# Fitting a minibinder to CheW

A phenylalanine sits on a strand of the chemotaxis protein CheW from Geothrix, among nonpolar side chains, a proline-rich loop and outlying arginines. This site is the target of a 65-residue minibinder.

Target sequence: MSESRLLLHARAAGRAFLLPVSELREVVPGSPVTPIPSGPPGIQGVVLHHGEFLPVLDWGVVGGDSDHAAPPAVLAVLRPRLGLPLEGLAGTVEAPEGGLNDPPAEDAWGPILAGLCRLENQDLPVLDPDRLLALLHRLRKAR

Starting binder sequence: MKITLKEWKKFLEENPEYWKEVEKYFKKKNPELYKYLKKLIDSEDEELVSNNYEAFKLSFFKGED

Folding the sequences together gives this model.
Amino acid sequence: MSESRLLLHARAAGRAFLLPVSELREVVPGSPVTPIPSGPPGIQGVVLHHGEFLPVLDWGVVGGDSDHAAPPAVLAVLRPRLGLPLEGLAGTVEAPEGGLNDPPAEDAWGPILAGLCRLENQDLPVLDPDRLLALLHRLRKAR
Amino acid sequence: MKITLKEWKKFLEENPEYWKEVEKYFKKKNPELYKYLKKLIDSEDEELVSNNYEAFKLSFFKGED
């Protein structure tokens, strides 16, 4: 068994990024998202996943496109049962030795990142699901 | 992550008109989601409710009260 350093290489909101595989329940084909009337900020709507509600993230929380006319290609289901709508997958990679770099201060994803990971010839953002959930909670408290 | 049935019913009672609106919307738009929503709202199964509470809050709860 490989080390628990596997990262899913994916695209969302027009951006390539990495997601720790240890934070995933599964990755499934996308399905139409049902919007919720007067729903909470940061949530596009819901789908059924194994016969239960799965909230689906609205990437608008980090400056992504809020137009949700088409179903996502893929959903990544996180361990705390939040669905990330993905544009596509580029496989898995093993995290290199060493730490992550800080994102630029102006990076819209900054609040939800663990950092940047140098992979081949590019820096890819590494998503931190705990920080993403914290952002969603803060959005609800900002009233 | 655990919630009692008493707490669940109190949570639902805090905004009853919202749940009527959501039920009406899902009944028309997505009958499978409607069936599940009714199952959860009408549930007397504390384990089922507790297992679904956080996802339900993320999906429907607009603010901290």
């Amino acid at each position: 068994m490989s080390e628990s350093r596997l990262l899913l290489h994916a695209r969302a909101a027009g951006r390539a990024f990495l997601l720790p595989v240890s934070e995933l329940r599964e990755v499934v084909p996308g399905s139409p998202v049902t919007p919720i009337p007067s729903g909470p900020p940061g949530i596009q709507g819901v789908v059924l996943h194994h016969g239960e509600f799965l909230p689906v993230l609205d990437w608008g929380v980090v400056g992504g496109d809020s137009d949700h006319a088409a179903p996502p290609a893929v959903l990544a289901v996180l361990r705390p049962r939040l669905g990330l709508p993905l544009e596509g997958l580029a496989g898995t990679v093993e995290a290199p030795e060493g730490g992550l770099n800080d994102p630029p201060a102006e990076d819209a994803w900054g609040p939800i990142l663990a950092g940047l990971c140098r992979l081949e010839n590019q820096d890819l953002p590494v998503l931190d699901p705990d920080r993403l959930l914290a952002l969603l909670h803060r959005l609800r408290k900002a009233r | 992550m655990k919630i009692t049935l008493k707490e669940w019913k109190k949570f639902l009672e805090e905004n009853p008109e919202y749940w009527k609106e959501v039920e009406k919307y899902f009944k028309k738009k997505n009958p499978e989601l409607y069936k599940y929503l009714k199952k959860l709202i009408d549930s007397e199964d504390e384990e089922l409710v507790s297992n679904n509470y956080e996802a339900f809050k993320l999906s429907f709860f607009k603010g901290e009260d």

Every structure and outcome here is a computed prediction, and none has been confirmed by experiment.

At the start, binder residues Phe26, Leu33, Tyr36, Leu37, Leu40, Phe56 and Phe60 surround target Phe53. The binder's helix 2 reaches the target loop around Pro35, while helix 4 and the tail that follows it run from target Arg81 to target Arg140. Each candidate is made from the running best, initially the starting design, and compared with it. Residues belong to the binder unless marked as the target's.

## Candidate 1: F26L

Problem: Which better describes the F26L variant: a stronger predicted binder than the running best, or a weaker one?

Solution: A stronger predicted binder. Phe26, in helix 2, rests against target Thr34 and Phe53, whereas leucine only grazes target Thr34 and Ile36. Lys62 also leaves target Ser38. These thinner contacts do not explain the gain, though a smaller nonpolar side chain may fit more comfortably. F26L is carried forward.

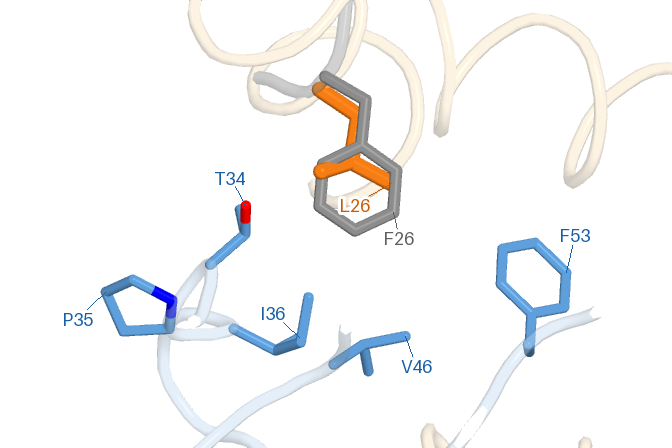
F26L beside target Thr34, Ile36 and Phe53, with the old side chain gray, the new one orange and target residues blue. Each close-up shows one of several predicted models, with close polar atoms joined by dashes; some don't hold up in repeat predictions, and the text doesn't count them.

## Candidate 2: N52F

Problem: Does N52F leave the binder's predicted affinity intact?

Solution: No, predicted affinity drops sharply. Asn52, in helix 4, hydrogen-bonds to target Arg81, and with phenylalanine there the binder cannot be placed reliably. The ring cannot make that bond, and its bulk may also be hard to accommodate. Asn52 stays.

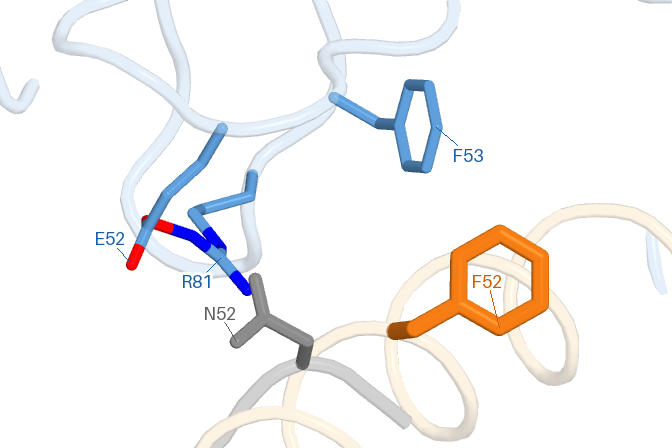
N52F laid onto the earlier design's pose, near target Glu52, Phe53 and Arg81.

## Candidate 3: K57V

Problem: Is the target expected to be bound less tightly after K57V?

Solution: Yes, far less tightly in the prediction. Lys57 makes only glancing contact with target Arg140, yet the valine variant has no dependable binding position. So light a contact hardly explains the loss; one possibility is that beta-branched valine unsettles helix 4. The mutation is dropped.

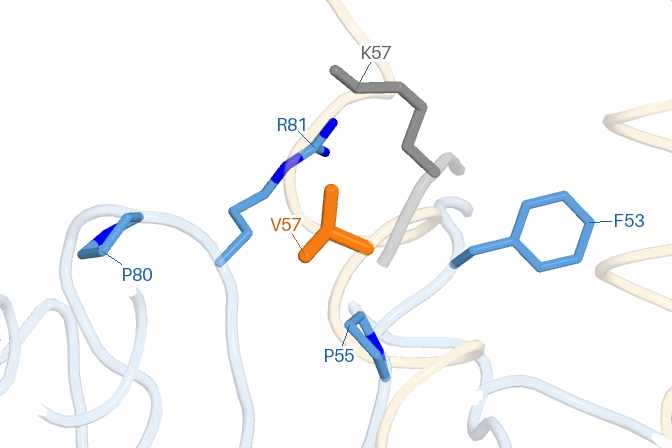
K57V superimposed on the earlier design's pose, with target Phe53, Pro55, Pro80 and Arg81.

## Candidate 4: Y36A

Problem: Judge the Y36A variant: does modelled binding to the target drop?

Solution: No, modelled binding climbs. Tyr36, in helix 3, lies against target Leu48, Gly51 and Phe53 and hydrogen-bonds to that glycine's backbone. Alanine keeps only target Phe53, which Leu40 and Phe56 now leave. The backbone hydrogen bond to target Arg140 passes from Leu58 to Lys57.

Lost contacts cannot account for an improvement, but a methyl group may let the helix settle better against the target. The running best now carries F26L+Y36A.

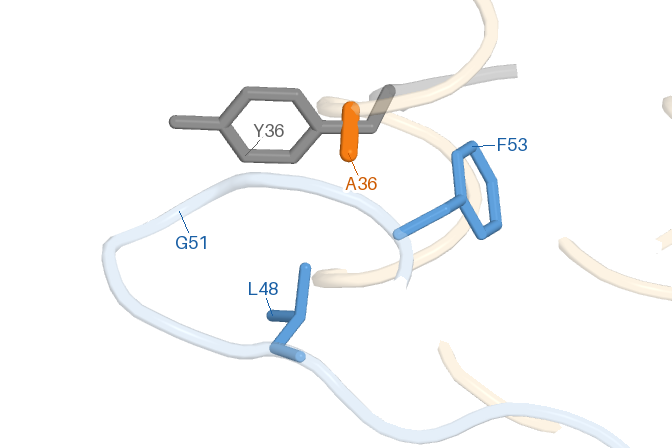
Y36A beside target Leu48, Gly51 and Phe53.

## Candidate 5: L33N+F60Y

Problem: Is L33N+F60Y predicted to be a stronger binder than the running best, or a weaker one?

Solution: A much weaker one, by prediction. Leu33, in helix 3, spans target Thr34, Val46, Leu48 and Phe53. Asparagine hydrogen-bonds to the threonine and still meets the leucine, but gives up the others. In the tail, Tyr60 retains the contacts of Phe60 with target Ile36 and Phe53, while Tyr25 stops resting on target Pro35.

A polar group on a nonpolar patch seems the likelier cause, although neither mutation is tested alone. Both are discarded.

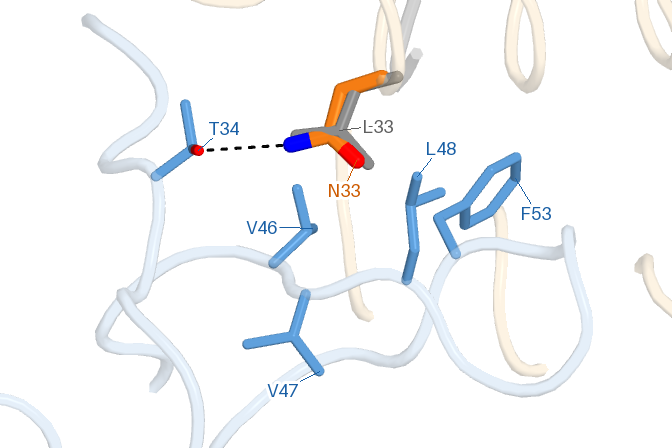
L33N among target Thr34, Val46, Leu48 and Phe53.

## Candidate 6: N52F

Problem: With Ala36 in place, does N52F leave computed affinity intact?

Solution: No, computed affinity falls steeply. Asn52 now hydrogen-bonds to both target Glu52 and Arg81, and the variant's placement is again uncertain. An amide can donate and accept hydrogen bonds, which probably suits these oppositely charged neighbours. The running best is unchanged.

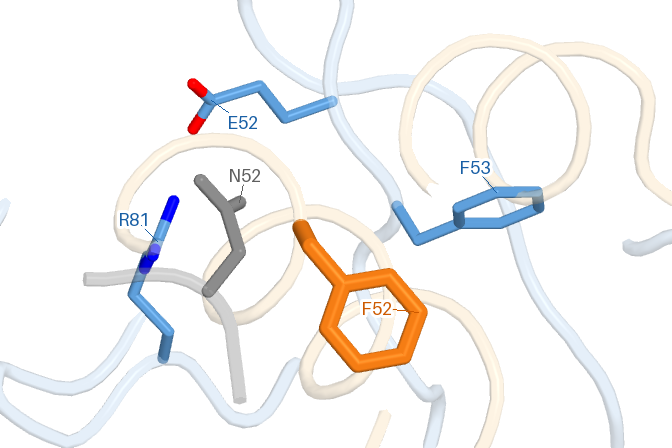
N52F overlaid on the earlier design's pose, beside target Glu52, Phe53 and Arg81.

## Candidate 7: A36W+D65E

Problem: Will the modelled target be bound less tightly after A36W+D65E?

Solution: Yes, less tightly as modelled. Trp36 adds target Glu52 to alanine's contact with target Phe53. At the tail's tip, Asp65 brushes target Lys141, while Glu65 finds no lasting partner. Leu40 and Phe56 regain target Phe53 as Leu37 loses it, and the backbone bond to target Arg140 returns to Leu58.

This partly restores the arrangement seen with Tyr36, suggesting that a large ring seats the binder less well, though D65E may contribute. Neither is kept.

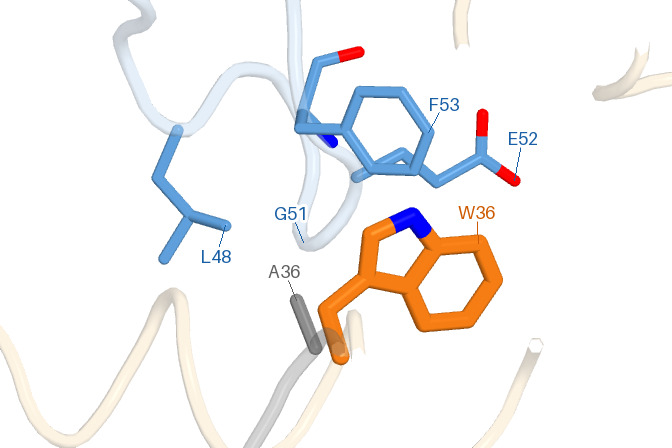
A36W beside target Leu48, Gly51, Glu52 and Phe53.

## Candidate 8: L37M+S59K

Problem: Judge L37M+S59K: does predicted binding drop?

Solution: Yes, predicted binding drops a long way. Met37, in helix 3, meets target Phe53 just as leucine does. Ser59, in helix 4, lightly contacts a largely nonpolar patch that includes target Ile36, Val46, Phe53 and Pro55, but lysine makes no stable contact. Asn52 trades target Arg81 for the backbone of target Phe53, and Leu58 leaves target Pro55.

A long, charged side chain may not fit where serine does, forcing the binder to shift. The pairing leaves that unproven, and both mutations are dropped.

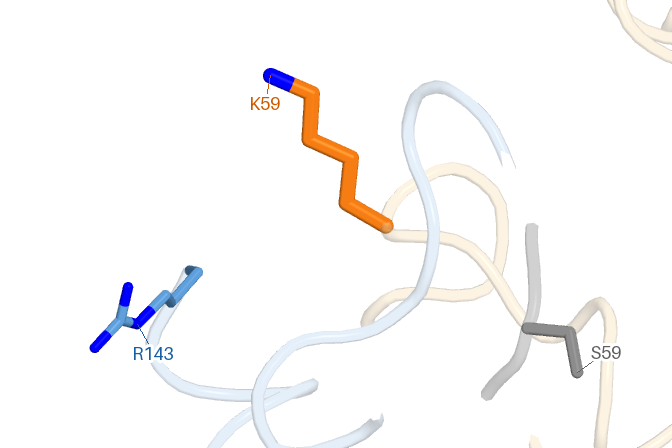
S59K with target Arg143, the old binder laid onto the new pose.

## Candidate 9: E32D+A36W

Problem: Which better describes E32D+A36W: stronger or weaker in computed binding than the running best?

Solution: Weaker in computed binding. In helix 3, Asp32 sits against target Leu48, which Glu32 only skims, and Trp36 again reaches target Glu52 as well as target Phe53. The backbone bond to target Arg140 moves from Lys57 to Leu58. Tryptophan has now lost with two different partners, making its bulk the likely cause. The running best stands.

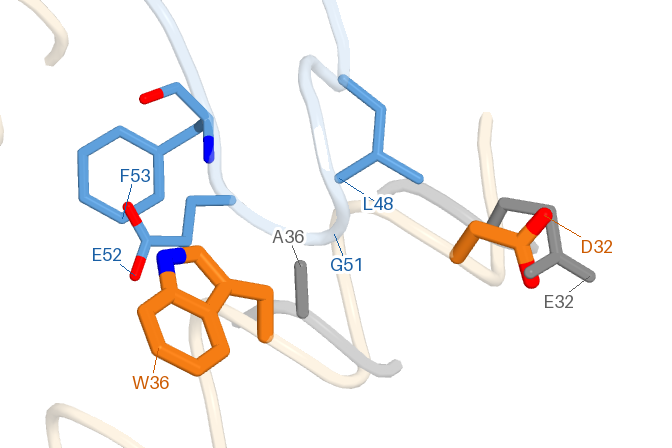
E32D+A36W with target Leu48, Gly51, Glu52 and Phe53.

## Candidate 10: F60A+K62I

Problem: Does F60A+K62I leave the expected affinity intact?

Solution: No, expected affinity is greatly reduced. Phe60 lies against target Ile36 and Phe53, whereas alanine merely brushes target Pro40 and Arg140. Lys62 lightly contacts target Ser38 and Arg140, and isoleucine keeps only the latter. Glu54 gains a hydrogen bond to target His137 and Phe56 returns to target Phe53, but these do not compensate. Losing the ring probably matters most, though the pair cannot show it. Neither mutation is retained.

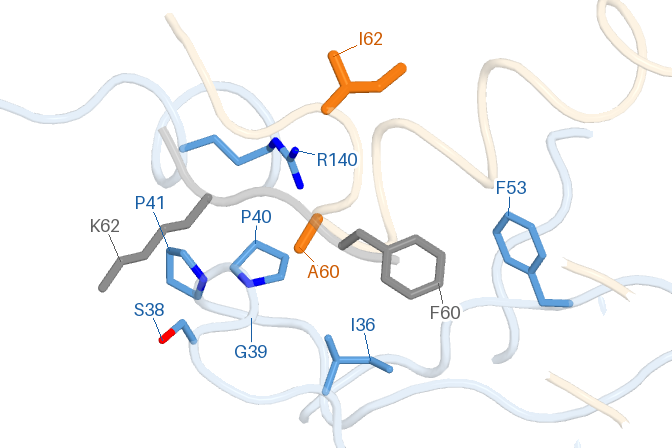
F60A+K62I near target Ile36, Ser38, Pro40, Phe53 and Arg140.

## Candidate 11: F60D

Problem: Is CheW predicted to be held less tightly after F60D?

Solution: Yes, the predicted hold is far looser. The ring that meets target Ile36 and Phe53 is gone, and no trustworthy arrangement of the complex emerges. A short carboxylate presumably covers these nonpolar residues poorly and is costly to strip of water. This single mutation shows that position 60 matters by itself, and Phe60 stays.

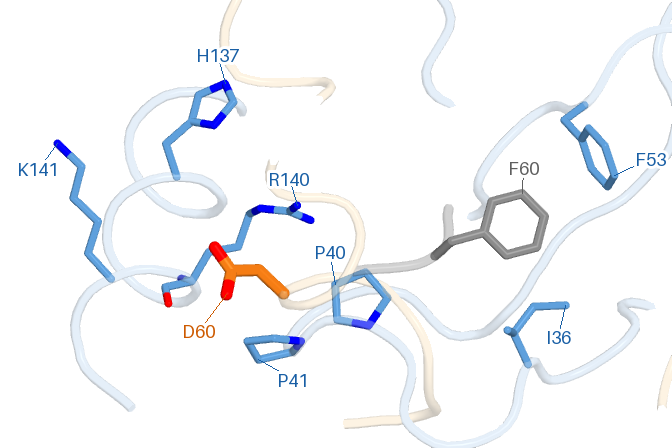
F60D laid onto the earlier design's pose, near target Ile36, Pro40, Phe53 and Arg140.

## Candidate 12: K29R+D65E

Problem: Judge K29R+D65E: does computed binding drop?

Solution: No, computed binding holds about steady. Lys29, in helix 2, grazes target Thr34, and arginine adds only a faint contact with target Pro35. Glu65 loses aspartate's light touch on target Lys141, and the backbone bond to target Arg140 shifts to Leu58. Both positions appear to tolerate swaps that preserve charge, which points further toward Trp36 in candidate 7. The running best is kept.

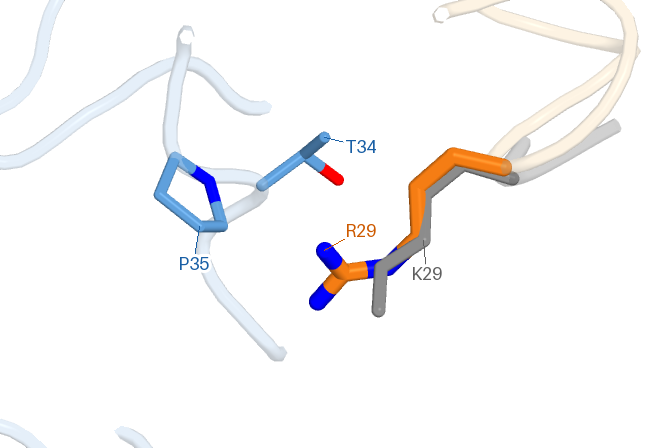
K29R beside target Thr34 and Pro35.

## Candidate 13: L26Q

Problem: Is L26Q modelled as a stronger binder than the running best, or a weaker one?

Solution: It is modelled as far weaker. In the running best, Leu26 nestles against target Phe53, whereas glutamine only skims target Thr34, Pro35 and Ile36. Tyr25 loses its hydrogen bond and packing with target Pro35, and Leu33 leaves target Phe53, although Leu40 and Phe56 reach it. A polar amide seems to disrupt this nonpolar cluster and loosen helix 2 from the target loop. Leu26 remains.

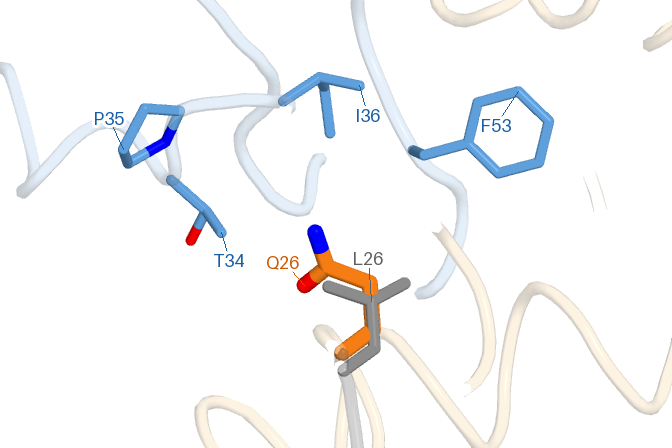
L26Q with target Thr34, Pro35, Ile36 and Phe53.

## Candidate 14: L26R+A36I

Problem: Does predicted affinity survive L26R+A36I intact?

Solution: No, predicted affinity plunges. Leu26 and Ala36 both contact target Phe53, and the variant's position is too uncertain for new contacts to be read. Charge at position 26 and added bulk at position 36 are both plausible causes given the earlier candidates, but their shares cannot be separated. Both mutations are set aside.

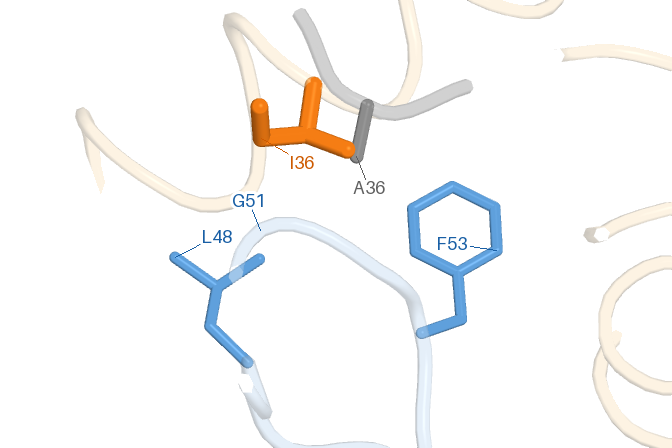
A36I near target Leu48, Gly51 and Phe53.

## Candidate 15: N52D

Problem: Is the target expected to be bound less tightly after N52D?

Solution: Yes, expected binding is much looser. Asn52 hydrogen-bonds to target Glu52 and Arg81, while the aspartate variant yields no reliable complex. Aspartate is nearly the same size, so bulk cannot be the only issue here. It might pair with the arginine, but it lacks the amide's donor and probably repels the glutamate. Asn52 is retained.

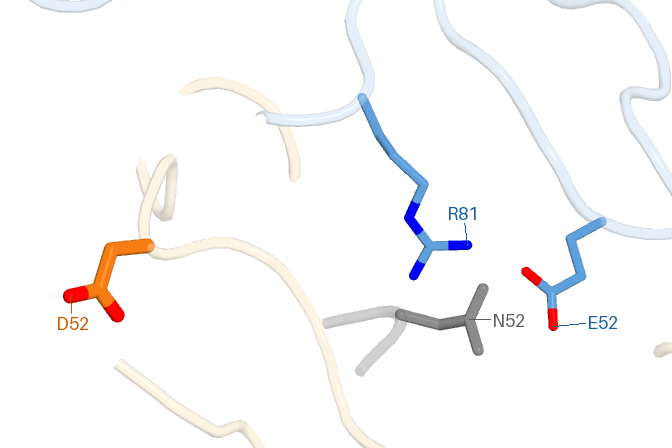
N52D superimposed on the earlier design's pose, with target Glu52 and Arg81.

## Candidate 16: E32R+A55S

Problem: Judge E32R+A55S: does modelled binding drop?

Solution: Yes, modelled binding drops. Arg32, like glutamate, only grazes target Leu48. In helix 4, Ala55 rests against target Arg81, whereas serine meets target Pro55 instead. Asn52 loses its hydrogen bond to target Arg81, and Leu58 takes over the backbone bond to target Arg140. The disturbance around target Arg81 suggests A55S is responsible, but the charge reversal cannot be excluded. Neither is carried forward.

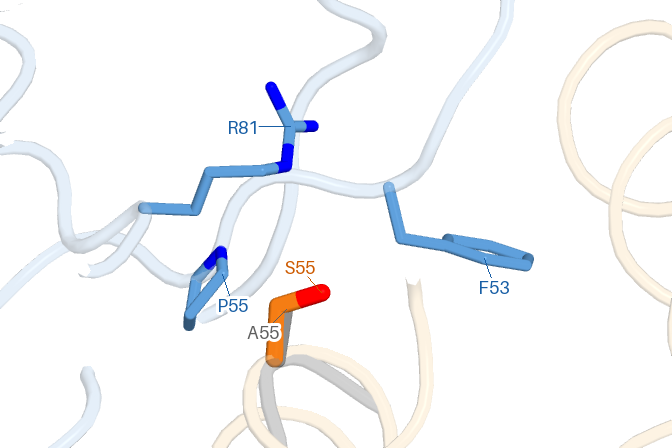
A55S beside target Phe53, Pro55 and Arg81.

## Candidate 17: E54V

Problem: Which better describes E54V: a stronger predicted binder than the running best, or a weaker one?

Solution: Neither; it is predicted to bind about equally. Glu54, in helix 4, brushes target His137, and valine brushes target Pro80 instead. Neither engages closely, which may be why the charge is dispensable. The running best keeps Glu54.

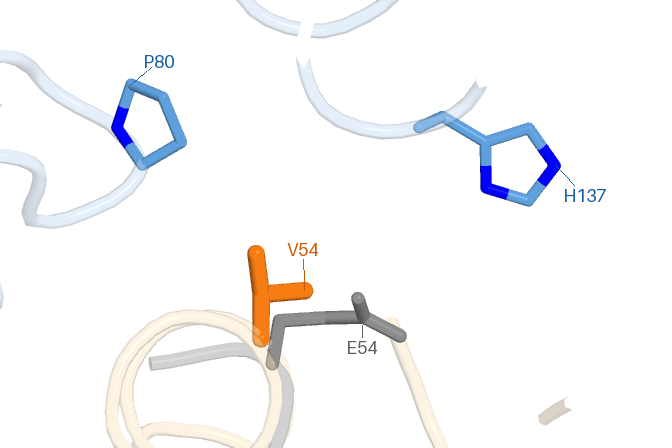
E54V with target Pro80 and His137.

## Candidate 18: F61H+K62P

Problem: Does F61H+K62P leave computed affinity intact?

Solution: Computed affinity actually increases. Phe61 hydrogen-bonds through its backbone to target Arg140, whereas His61 lies along target Gly39, Pro40, Pro41 and Arg140. Pro62 gives up lysine's faint contacts with target Ser38 and Arg140. Phe60 now supplies a backbone bond to that arginine, Phe56 rejoins target Phe53, and Asn52 fits against target Glu52.

Histidine may suit the partly exposed target loop, and proline may stiffen the tail in a useful shape, but neither can be credited alone. Both join the running best.

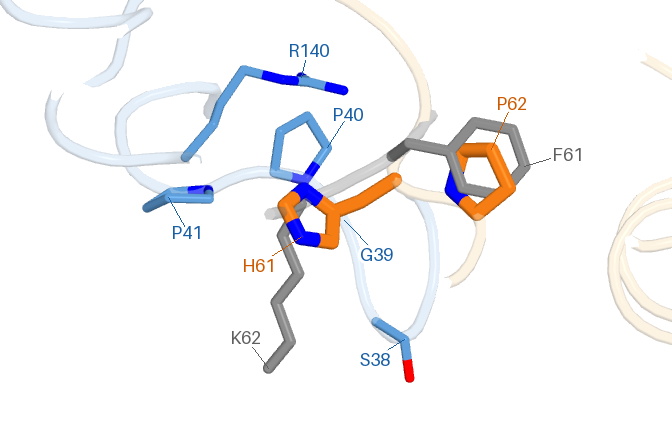
F61H+K62P beside target Ser38, Gly39, Pro40, Pro41 and Arg140.

## Candidate 19: N52F

Problem: With His61 and Pro62 in place, is the target predicted to be bound less tightly after N52F?

Solution: Yes, far less tightly by prediction. Asn52 hydrogen-bonds to target Glu52 and Arg81 and also leans on the glutamate. With phenylalanine, the binder again lacks a credible placement, suggesting that the altered tail cannot make up for this polar link. The mutation is rejected.

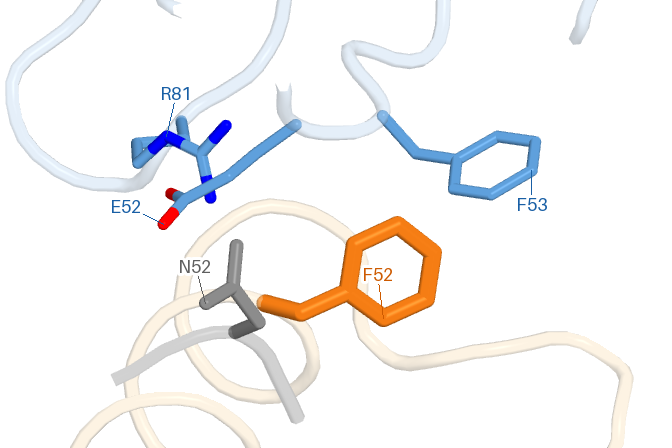
N52F laid onto the earlier design's pose, with target Glu52, Phe53 and Arg81.

## The resulting design

The overall best is candidate 18, which carries F26L+Y36A+F61H+K62P. It is predicted to bind far better than the starting design, and its interface is modelled with confidence.

Final sequence: MKITLKEWKKFLEENPEYWKEVEKYLKKKNPELYKALKKLIDSEDEELVSNNYEAFKLSFHPGED

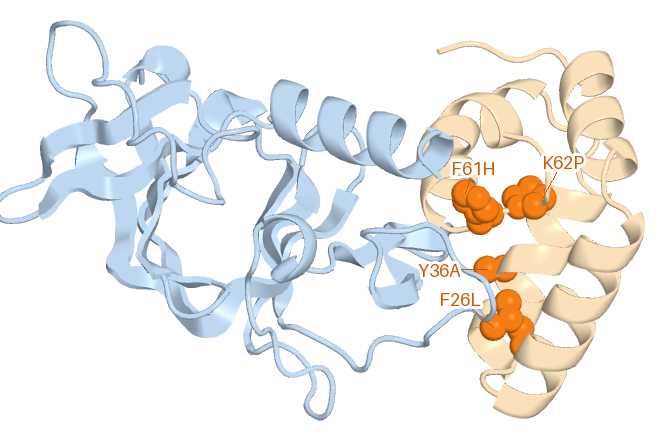
The whole final complex, with the target pale blue, the binder pale orange and the side chains that differ from the start as orange spheres.

## What this target wants from a binder

The predictions favor a nonpolar enclosure around target Phe53, built from Leu26, Leu33, Ala36, Leu37, Phe56 and Phe60. Fit appears to matter more than size: leucine beats phenylalanine at position 26, and alanine beats tyrosine at position 36. Position 60 does best, among those tried, with phenylalanine reaching target Ile36 as well.

Around this core, they favor the neutral amide of Asn52 between target Glu52 and Arg81, with small Ala55 alongside. Tyr25 and Asn30 hydrogen-bond to the target's Pro35 backbone and Thr34 respectively, though neither is varied. In the tail, His61 and Pro62 are favored together, with the histidine against the target's proline-rich loop. Positions 29, 54 and 65 tolerate the changes tried.

The predictions argue against glutamine at position 26, phenylalanine or aspartate at 52, valine at 57 and aspartate at 60. Less certainly, because the evidence comes from paired mutations, they also discourage polar replacements at 33 and 55, tryptophan at 36, a long charged side chain at 26 or 59, and trimming the ring at 60 to alanine.